# Reshaping a minibinder against a bacterial DNA repair methyltransferase

The surface this binder covers is a patchwork of loops, helix segments and a little strand on a bacterial methylated-DNA--[protein]-cysteine S-methyltransferase. Aromatic and aliphatic side chains lie among polar groups and exposed backbone.

The target sequence: MKDADTYLPYYYTWETVFGQFAILWSLFKGLPKVMRVIIPGPNRSTKKIIFSYFPQASANSCTAIDNVVDDIKSFLNGEEVKFSLDILYMEICSAFQQKVLKMERRIPKGSVSTYKRIAGRLNGPGGARAVGNALANNPFPIIIPCHRTIRSDGTIGGYGGGVKMKKALLEMEGVLFDNKGYLCKGRFFY

The starting design, a helical minibinder of 83 residues: ELENLKKFLKLYKKALKEAEEGLEKGEPVKPTEEWEQIREQLGLSPDQLREYLKDPEKVKEIIERLKLFIKVTEKKIKEKEKE

Modelled complex:
Amino acid sequence: MKDADTYLPYYYTWETVFGQFAILWSLFKGLPKVMRVIIPGPNRSTKKIIFSYFPQASANSCTAIDNVVDDIKSFLNGEEVKFSLDILYMEICSAFQQKVLKMERRIPKGSVSTYKRIAGRLNGPGGARAVGNALANNPFPIIIPCHRTIRSDGTIGGYGGGVKMKKALLEMEGVLFDNKGYLCKGRFFY
Amino acid sequence: ELENLKKFLKLYKKALKEAEEGLEKGEPVKPTEEWEQIREQLGLSPDQLREYLKDPEKVKEIIERLKLFIKVTEKKIKEKEKE
Repeated sequence: MKDADTYLPYYYTWETVFGQFAILWSLFKGLPKVMRVIIPGPNRSTKKIIFSYFPQASANSCTAIDNVVDDIKSFLNGEEVKFSLDILYMEICSAFQQKVLKMERRIPKGSVSTYKRIAGRLNGPGGARAVGNALANNPFPIIIPCHRTIRSDGTIGGYGGGVKMKKALLEMEGVLFDNKGYLCKGRFFY
Repeated sequence: ELENLKKFLKLYKKALKEAEEGLEKGEPVKPTEEWEQIREQLGLSPDQLREYLKDPEKVKEIIERLKLFIKVTEKKIKEKEKE
């Protein structure tokens, strides 16, 4: 579309089994880049979240963004999808957060890691807490599958879309928790 | 929402004034909490915000982006107030 202009914010929304998702995107040097994937959460409106970030954003899409949306839909249907990082505006993240997100991206379907295990591999300041903060503020959930990192004691931990969504995503991937909330099926990565 | 539009318009205008004054006086722009609130709209990481506000060439780029955001935000406010 000729309506996309450099640095002006756009959004696109679609419905999923978890509720309304959105992509916030813009053109950077003529290239469409995803700035955020917005997932619904408990007591949260997707539209309110969009406009809390970019109240001047207009609804729009383009082929590259449509393809990302289709890939997310396929992912949510349980298909194996390999997302390219090239569509992501990773520059919005600090250097440390970028390292954490790149580690997180490598965790395969059916596996989990822990905040502590990722921290140990990075040898960065702040340890597991810093990794947890970086993942909690992940601008690109689903594309970078932050739901695949849990607590070292085997409990699920938090998620931007809520614990219920995190559990549903993990169960769809073959990772199971028992009735006391502890990991009972799944492989550890890292 | 009209409330968020007005909030961000105030933030953009204050940031623009600070950036222009910093350039005119030859002084670095201080990275306040208000700058942090608009950092993502400016396309900047937290590290980049601190570095950009010290660099006059980068401040000039920020000024042009803020002028664009102000223009678009004012237009949307006018449209919403007609509803």

All structures and binding outcomes here are computational estimates, and none has been measured. In each trial, a script makes changes to the working design, the best one so far.

## Trial 1: Leu5→Phe + Asp47→Asn

Leu5→Phe + Asp47→Asn is predicted to weaken binding greatly and gives no reliable placement on the target. Leu5, in the binder's first helix, rests against target Pro55 and Gln56, while Asp47 in helix 3 only grazes target Ser94 and Ala95. A rigid ring may not fit the leucine's space, though the lost charge could also matter. Both changes are dropped.

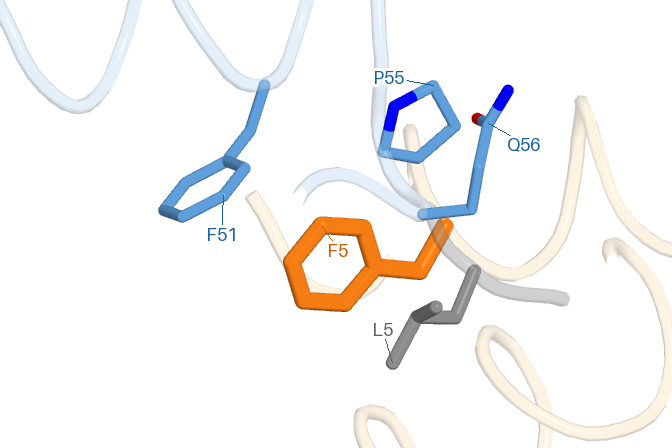
Leu5→Phe near target Phe51, Pro55 and Gln56, with the old side chain gray, the new one orange and target residues blue. Only one of the repeated predictions is pictured each time, with dashes for its possible hydrogen bonds; the discussion ignores those that don't recur across predictions.

## Trial 2: Gly43→Val + Lys76→Asn

Gly43→Val + Lys76→Asn is far inferior by the score, and its binding mode is uncertain. In the starting design, which stays, the backbone of loop residue Gly43 hydrogen-bonds to target Tyr89. Lys76 in helix 4 lies against target Gln56 and bonds to Ser58. Valine may strain a turn that suits glycine, and asparagine may lack lysine's reach.

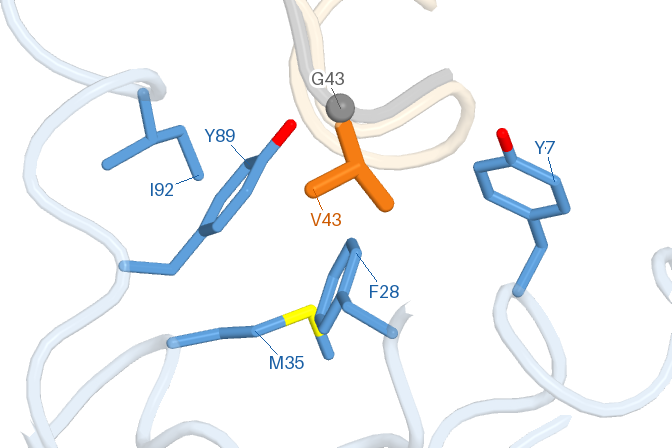
Gly43→Val beside target Met35, Tyr89 and Ile92.

## Trial 3: Glu1→Gln + Asn4→Phe

Glu1→Gln + Asn4→Phe is predicted to strengthen binding and becomes the working design. At the binder's tip, Glu1 hardly reaches target Phe51, whereas Gln1 settles against it and hydrogen-bonds to the Pro55 backbone. In helix 1, Phe4 gives up asparagine's bond to the target Phe51 backbone and spreads across Phe51, Ser52 and Pro55.

Farther away, binder Ser45 meets target Ile92, and binder Asp47 bonds to target Ala95. The new amide donor, the broader nonpolar surface or both could explain the gain.

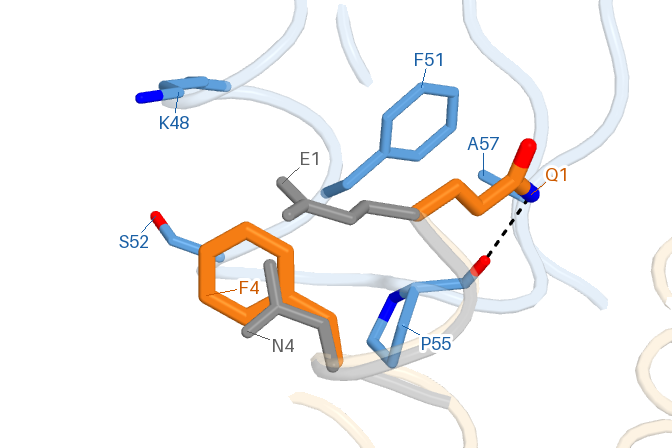
Asn4→Phe and Glu1→Gln with target Phe51, Ser52 and Pro55.

## Trial 4: Asp47→Glu + Arg65→His

Asp47→Glu + Arg65→His is about level by the score and is not kept. The longer Glu47 retains the bond to target Ala95's backbone and adds contact with Ser94. His65 in helix 4 leans on target Tyr7 as arginine does, while binder Ser45 loses target Ile92. These small shifts may cancel out.

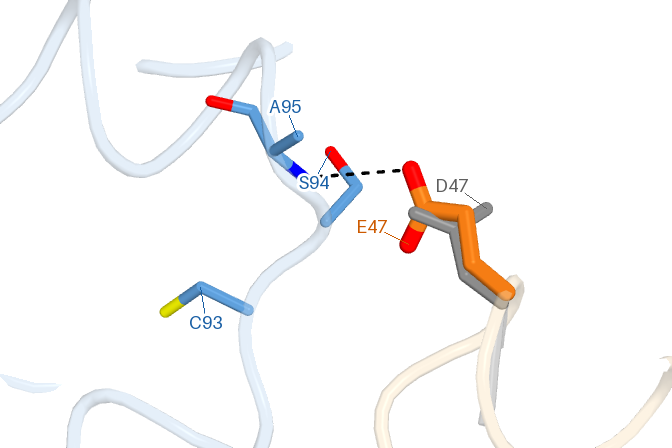
Asp47→Glu next to target Cys93, Ser94 and Ala95.

## Trial 5: Leu5→Asn + Ser45→Trp + Gln48→Tyr

Leu5→Asn + Ser45→Trp + Gln48→Tyr is predicted to weaken binding sharply and is discarded, having no dependable bound arrangement. Binder Ser45 sits in a loop, touching target Ile92 and pairing backbone to backbone with Glu91, which binder Gln48 only brushes. Large aromatics could crowd this close approach, while polar Asn5 may be a poor partner for target Pro55.

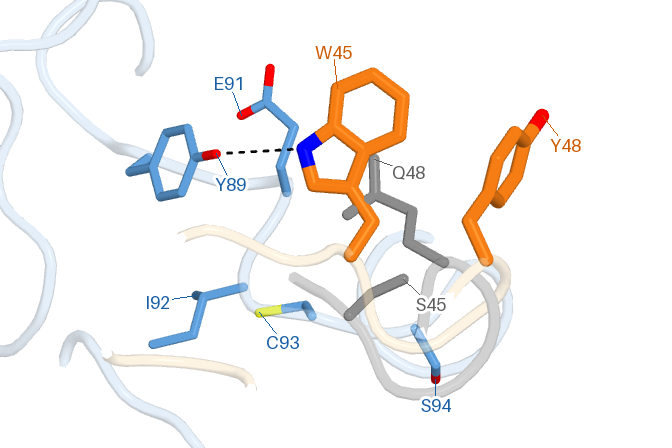
Ser45→Trp and Gln48→Tyr near target Glu91, Ile92 and Ser94.

## Trial 6: Phe4→Met + Leu5→Ile + Ser45→Leu

Phe4→Met + Leu5→Ile + Ser45→Leu is much inferior by the score and is set aside. The changes remove the ring lying on target Phe51, alter the branching beside Pro55 and add bulk near Glu91. Any of these could spoil the fit, and no trustworthy complex emerges to show which.

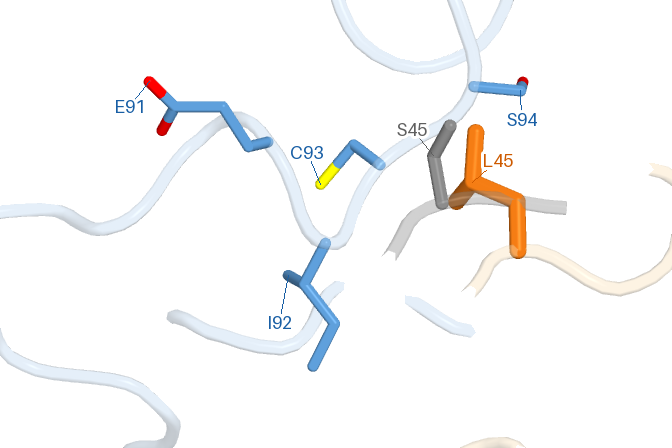
Ser45→Leu beside target Glu91, Ile92, Cys93 and Ser94.

## Trial 7: Leu44→Val + Asp47→Glu

With Leu44→Val + Asp47→Glu, predicted binding is essentially unchanged, so the working design stands. Binder loop position 44 skims target Glu91 and Ile92 with either side chain, suggesting little to lose by shortening it. Glu47 again picks up target Ser94 as binder Ser45 lets go of target Ile92.

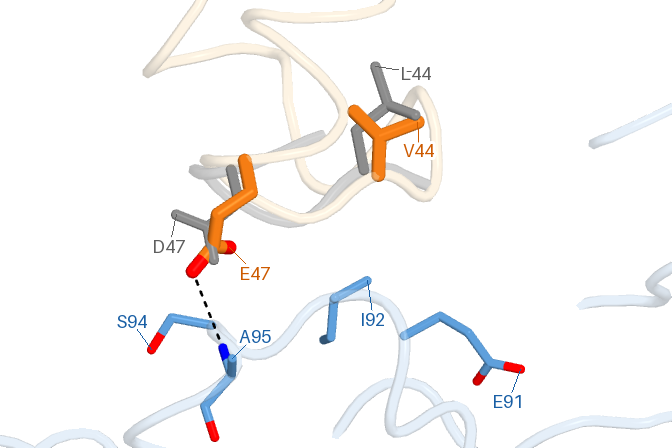
Asp47→Glu and Leu44→Val with target Glu91, Ile92, Ser94 and Ala95.

## Trial 8: Arg65→His + Leu68→Lys + Phe69→Leu

Arg65→His + Leu68→Lys + Phe69→Leu is superior by the score, and these helix 4 changes carry forward. Where Arg65 touches target Tyr7, His65 meets target Met1 and hydrogen-bonds to Thr6. Lys68 trades leucine's contact with target Leu8 for Tyr7, which binder position 69 touches both before and after.

Binder Leu44 and Ile62 also reach target Met1, and binder Gln41's backbone bonds to target Thr6. Hydrogen bonds from binder Tyr12 to target Gln56 and binder Ser45 to target Glu91 disappear. A closer fit around the target's N-terminus plausibly outweighs those losses. His65 brings no gain in trial 4, so any benefit from it may depend on its new neighbors.

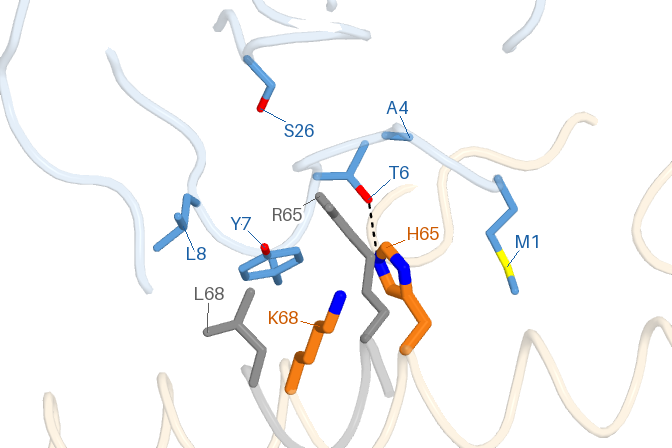
Arg65→His and Leu68→Lys near target Met1, Thr6, Tyr7 and Leu8.

## Trial 9: Gln1→Phe + Phe8→Met + Val72→Thr

Gln1→Phe + Phe8→Met + Val72→Thr is predicted to weaken binding severely and is dropped, with its position on the target unresolved. Phenylalanine cannot supply Gln1's side-chain hydrogen bond. The variant also removes binder Phe8's ring from target Pro55 and introduces a hydroxyl where binder Val72 meets target Leu8 and Gln56. Each could contribute.

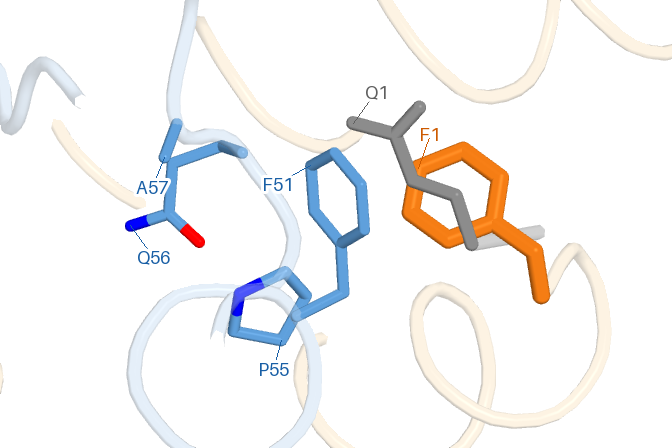
Gln1→Phe beside target Phe51, Pro55 and Ala57.

## Trial 10: Gln1→Glu + Tyr12→Arg

Gln1→Glu + Tyr12→Arg is far inferior by the score and is not adopted. Glu1 still touches target Phe51 but loses the bond to Pro55's backbone, as expected of a carboxylate with no hydrogen to donate. Arg12 in helix 1 gains a bond to target Gln56, which Tyr12 only grazes, while binder His65 loses its bond to target Thr6. The losses appear to dominate.

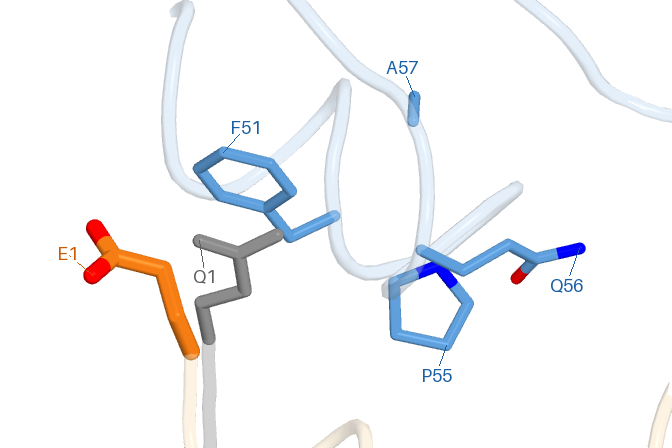
Gln1→Glu with target Phe51, Pro55 and Gln56.

## Trial 11: Leu11→Ile + Asp47→Glu

Leu11→Ile + Asp47→Glu is predicted to strengthen binding and joins the working design. Local contacts do not explain why. Binder position 11 has no consistent target contact, and either acid at 47 touches target Ser94 and bonds to Ala95's backbone.

Elsewhere, binder Gln1 gains a hydrogen bond to target Ala57's backbone, and binder Tyr12 and Thr73 bond to target Gln56. Binder Phe4 and Ser45 lose contact with target Pro55 and Ile92, respectively. Since earlier Glu47 variants are neutral, Ile11 may be adjusting how the helices sit, but no variant isolates it.

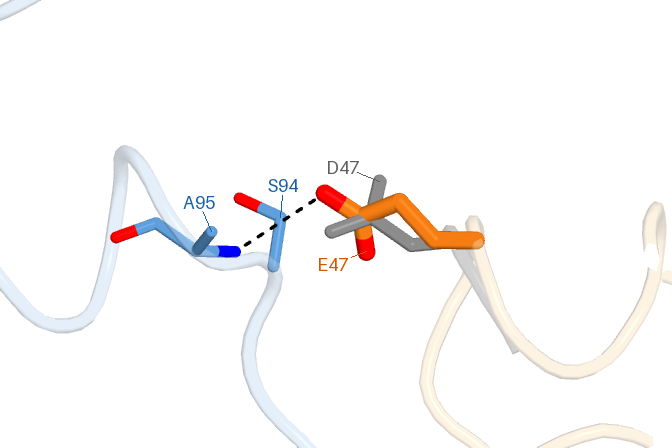
Asp47→Glu alongside target Ser94 and Ala95.

## Trial 12: Gln1→Glu + Gln41→Met

Gln1→Glu + Gln41→Met is greatly inferior by the score, so neither change stays. Gln41 in helix 2 hydrogen-bonds to target Thr6 and the Tyr53 backbone while resting on Phe54. Met41 touches target Pro9, Phe54 and Gln56 but makes neither bond.

Glu1 forfeits the bonds to target Pro55 and Ala57, and binder Leu44 and His65 lose contacts at the target's N-terminus. Extra packing apparently cannot replace this network.

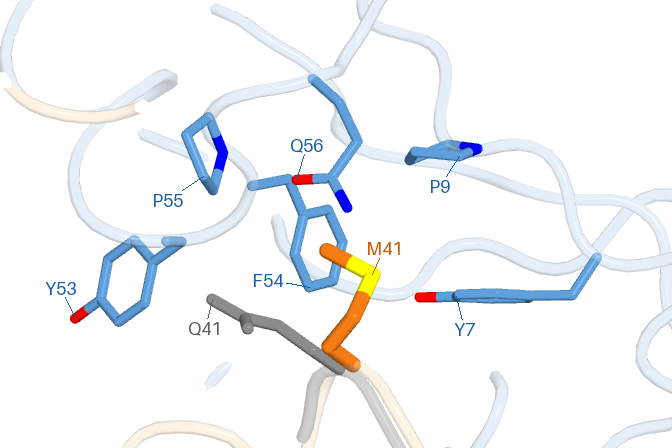
Gln41→Met among target Pro9, Tyr53, Phe54 and Gln56.

## Trial 13: Gln1→Tyr + Lys68→Asn

Gln1→Tyr + Lys68→Asn is predicted to weaken binding by a wide margin and is discarded. Tyr1 keeps contact with target Phe51 without glutamine's backbone bonds. The shorter Asn68 leaves target Tyr7 and scarcely reaches Asp5. Binder Leu5, Gln41 and Leu44 also lose contacts, suggesting that the disturbance spreads.

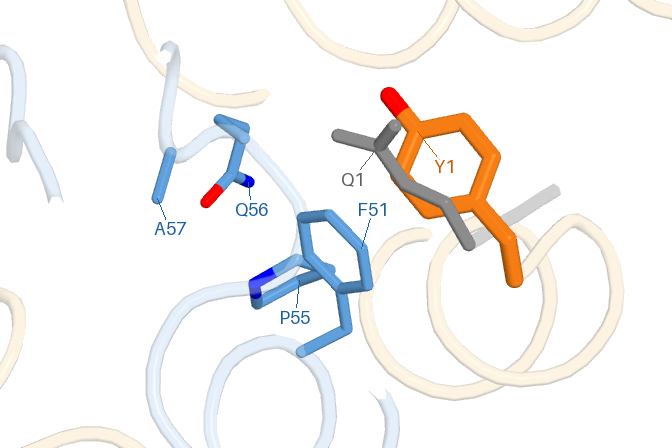
Gln1→Tyr near target Phe51, Pro55 and Ala57.

## Trial 14: Leu5→Phe + Leu42→Asp + Glu47→Phe

Leu5→Phe + Leu42→Asp + Glu47→Phe is far inferior by the score, yields no convincing complex and is left behind. Phe5 again puts a ring by target Pro55, and Phe47 removes the carboxylate near Ala95. Binder Leu42 has only glancing contact with target Met1 and Thr6, so a charge there might instead disturb the binder's own packing.

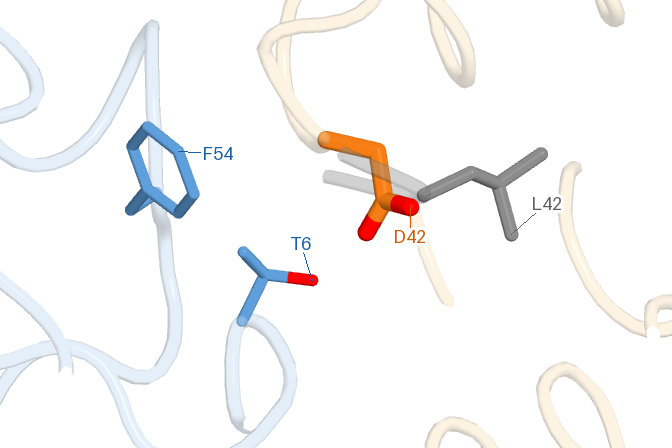
Leu42→Asp, overlaid on the earlier design's pose, near target Thr6 and Phe54.

## Trial 15: Phe4→His + Glu47→Ala

Phe4→His + Glu47→Ala is predicted to weaken binding substantially and is not kept. The smaller, more polar His4 holds target Phe51 and Ser52 but loses Lys48. Ala47 leaves target Ser94 and Ala95 altogether. Binder Tyr52 also loses target Met1, and binder Thr73 its bond to target Gln56. Reduced reach at either changed position could be responsible.

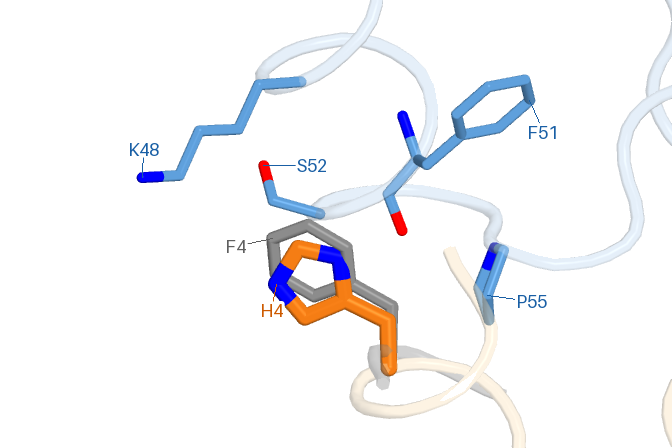
Phe4→His with target Lys48, Phe51 and Ser52.

## The resulting design

The best design carries Glu1→Gln + Asn4→Phe + Leu11→Ile + Asp47→Glu + Arg65→His + Leu68→Lys + Phe69→Leu. It is far superior to the start by the score, with a confidently predicted interface.

Its sequence: QLEFLKKFLKIYKKALKEAEEGLEKGEPVKPTEEWEQIREQLGLSPEQLREYLKDPEKVKEIIEHLKKLIKVTEKKIKEKEKE

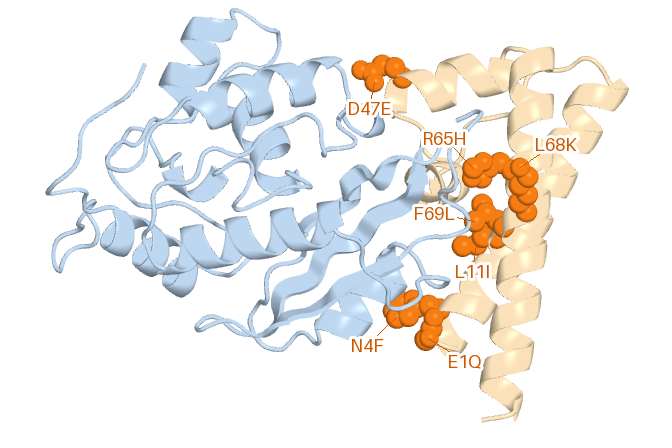
The whole final complex, with the target pale blue, the binder pale orange and side chains that differ from the start as orange spheres.

## What this target wants from a binder

Because changes come in groups, individual preferences are inferences. Along target Phe51 to Ser58, the predictions favor nonpolar packing edged with hydrogen bonds. The binder supplies an amide donor at Gln1, rings at Phe4 and Phe8, and aliphatic Leu5, with polar groups from Tyr12, Gln41, Thr73 and Lys76.

At the target's N-terminus, they favor binder His65, Lys68 and Leu69 together, combining a hydrogen-bonding ring with hydrocarbon against target Tyr7. Along target Tyr89 to Ala95, they favor the binder's small Gly43 and Ser45 and an acid at 47. Binder Glu40's salt bridge to target Arg36 is present at start and finish but goes untested.

The predictions argue against replacing binder Leu5, swapping Gln1 for an acid or aromatic, removing Gln41's amide, crowding positions 43 and 45, or shrinking Phe4, Glu47 to alanine, or Lys68 to asparagine.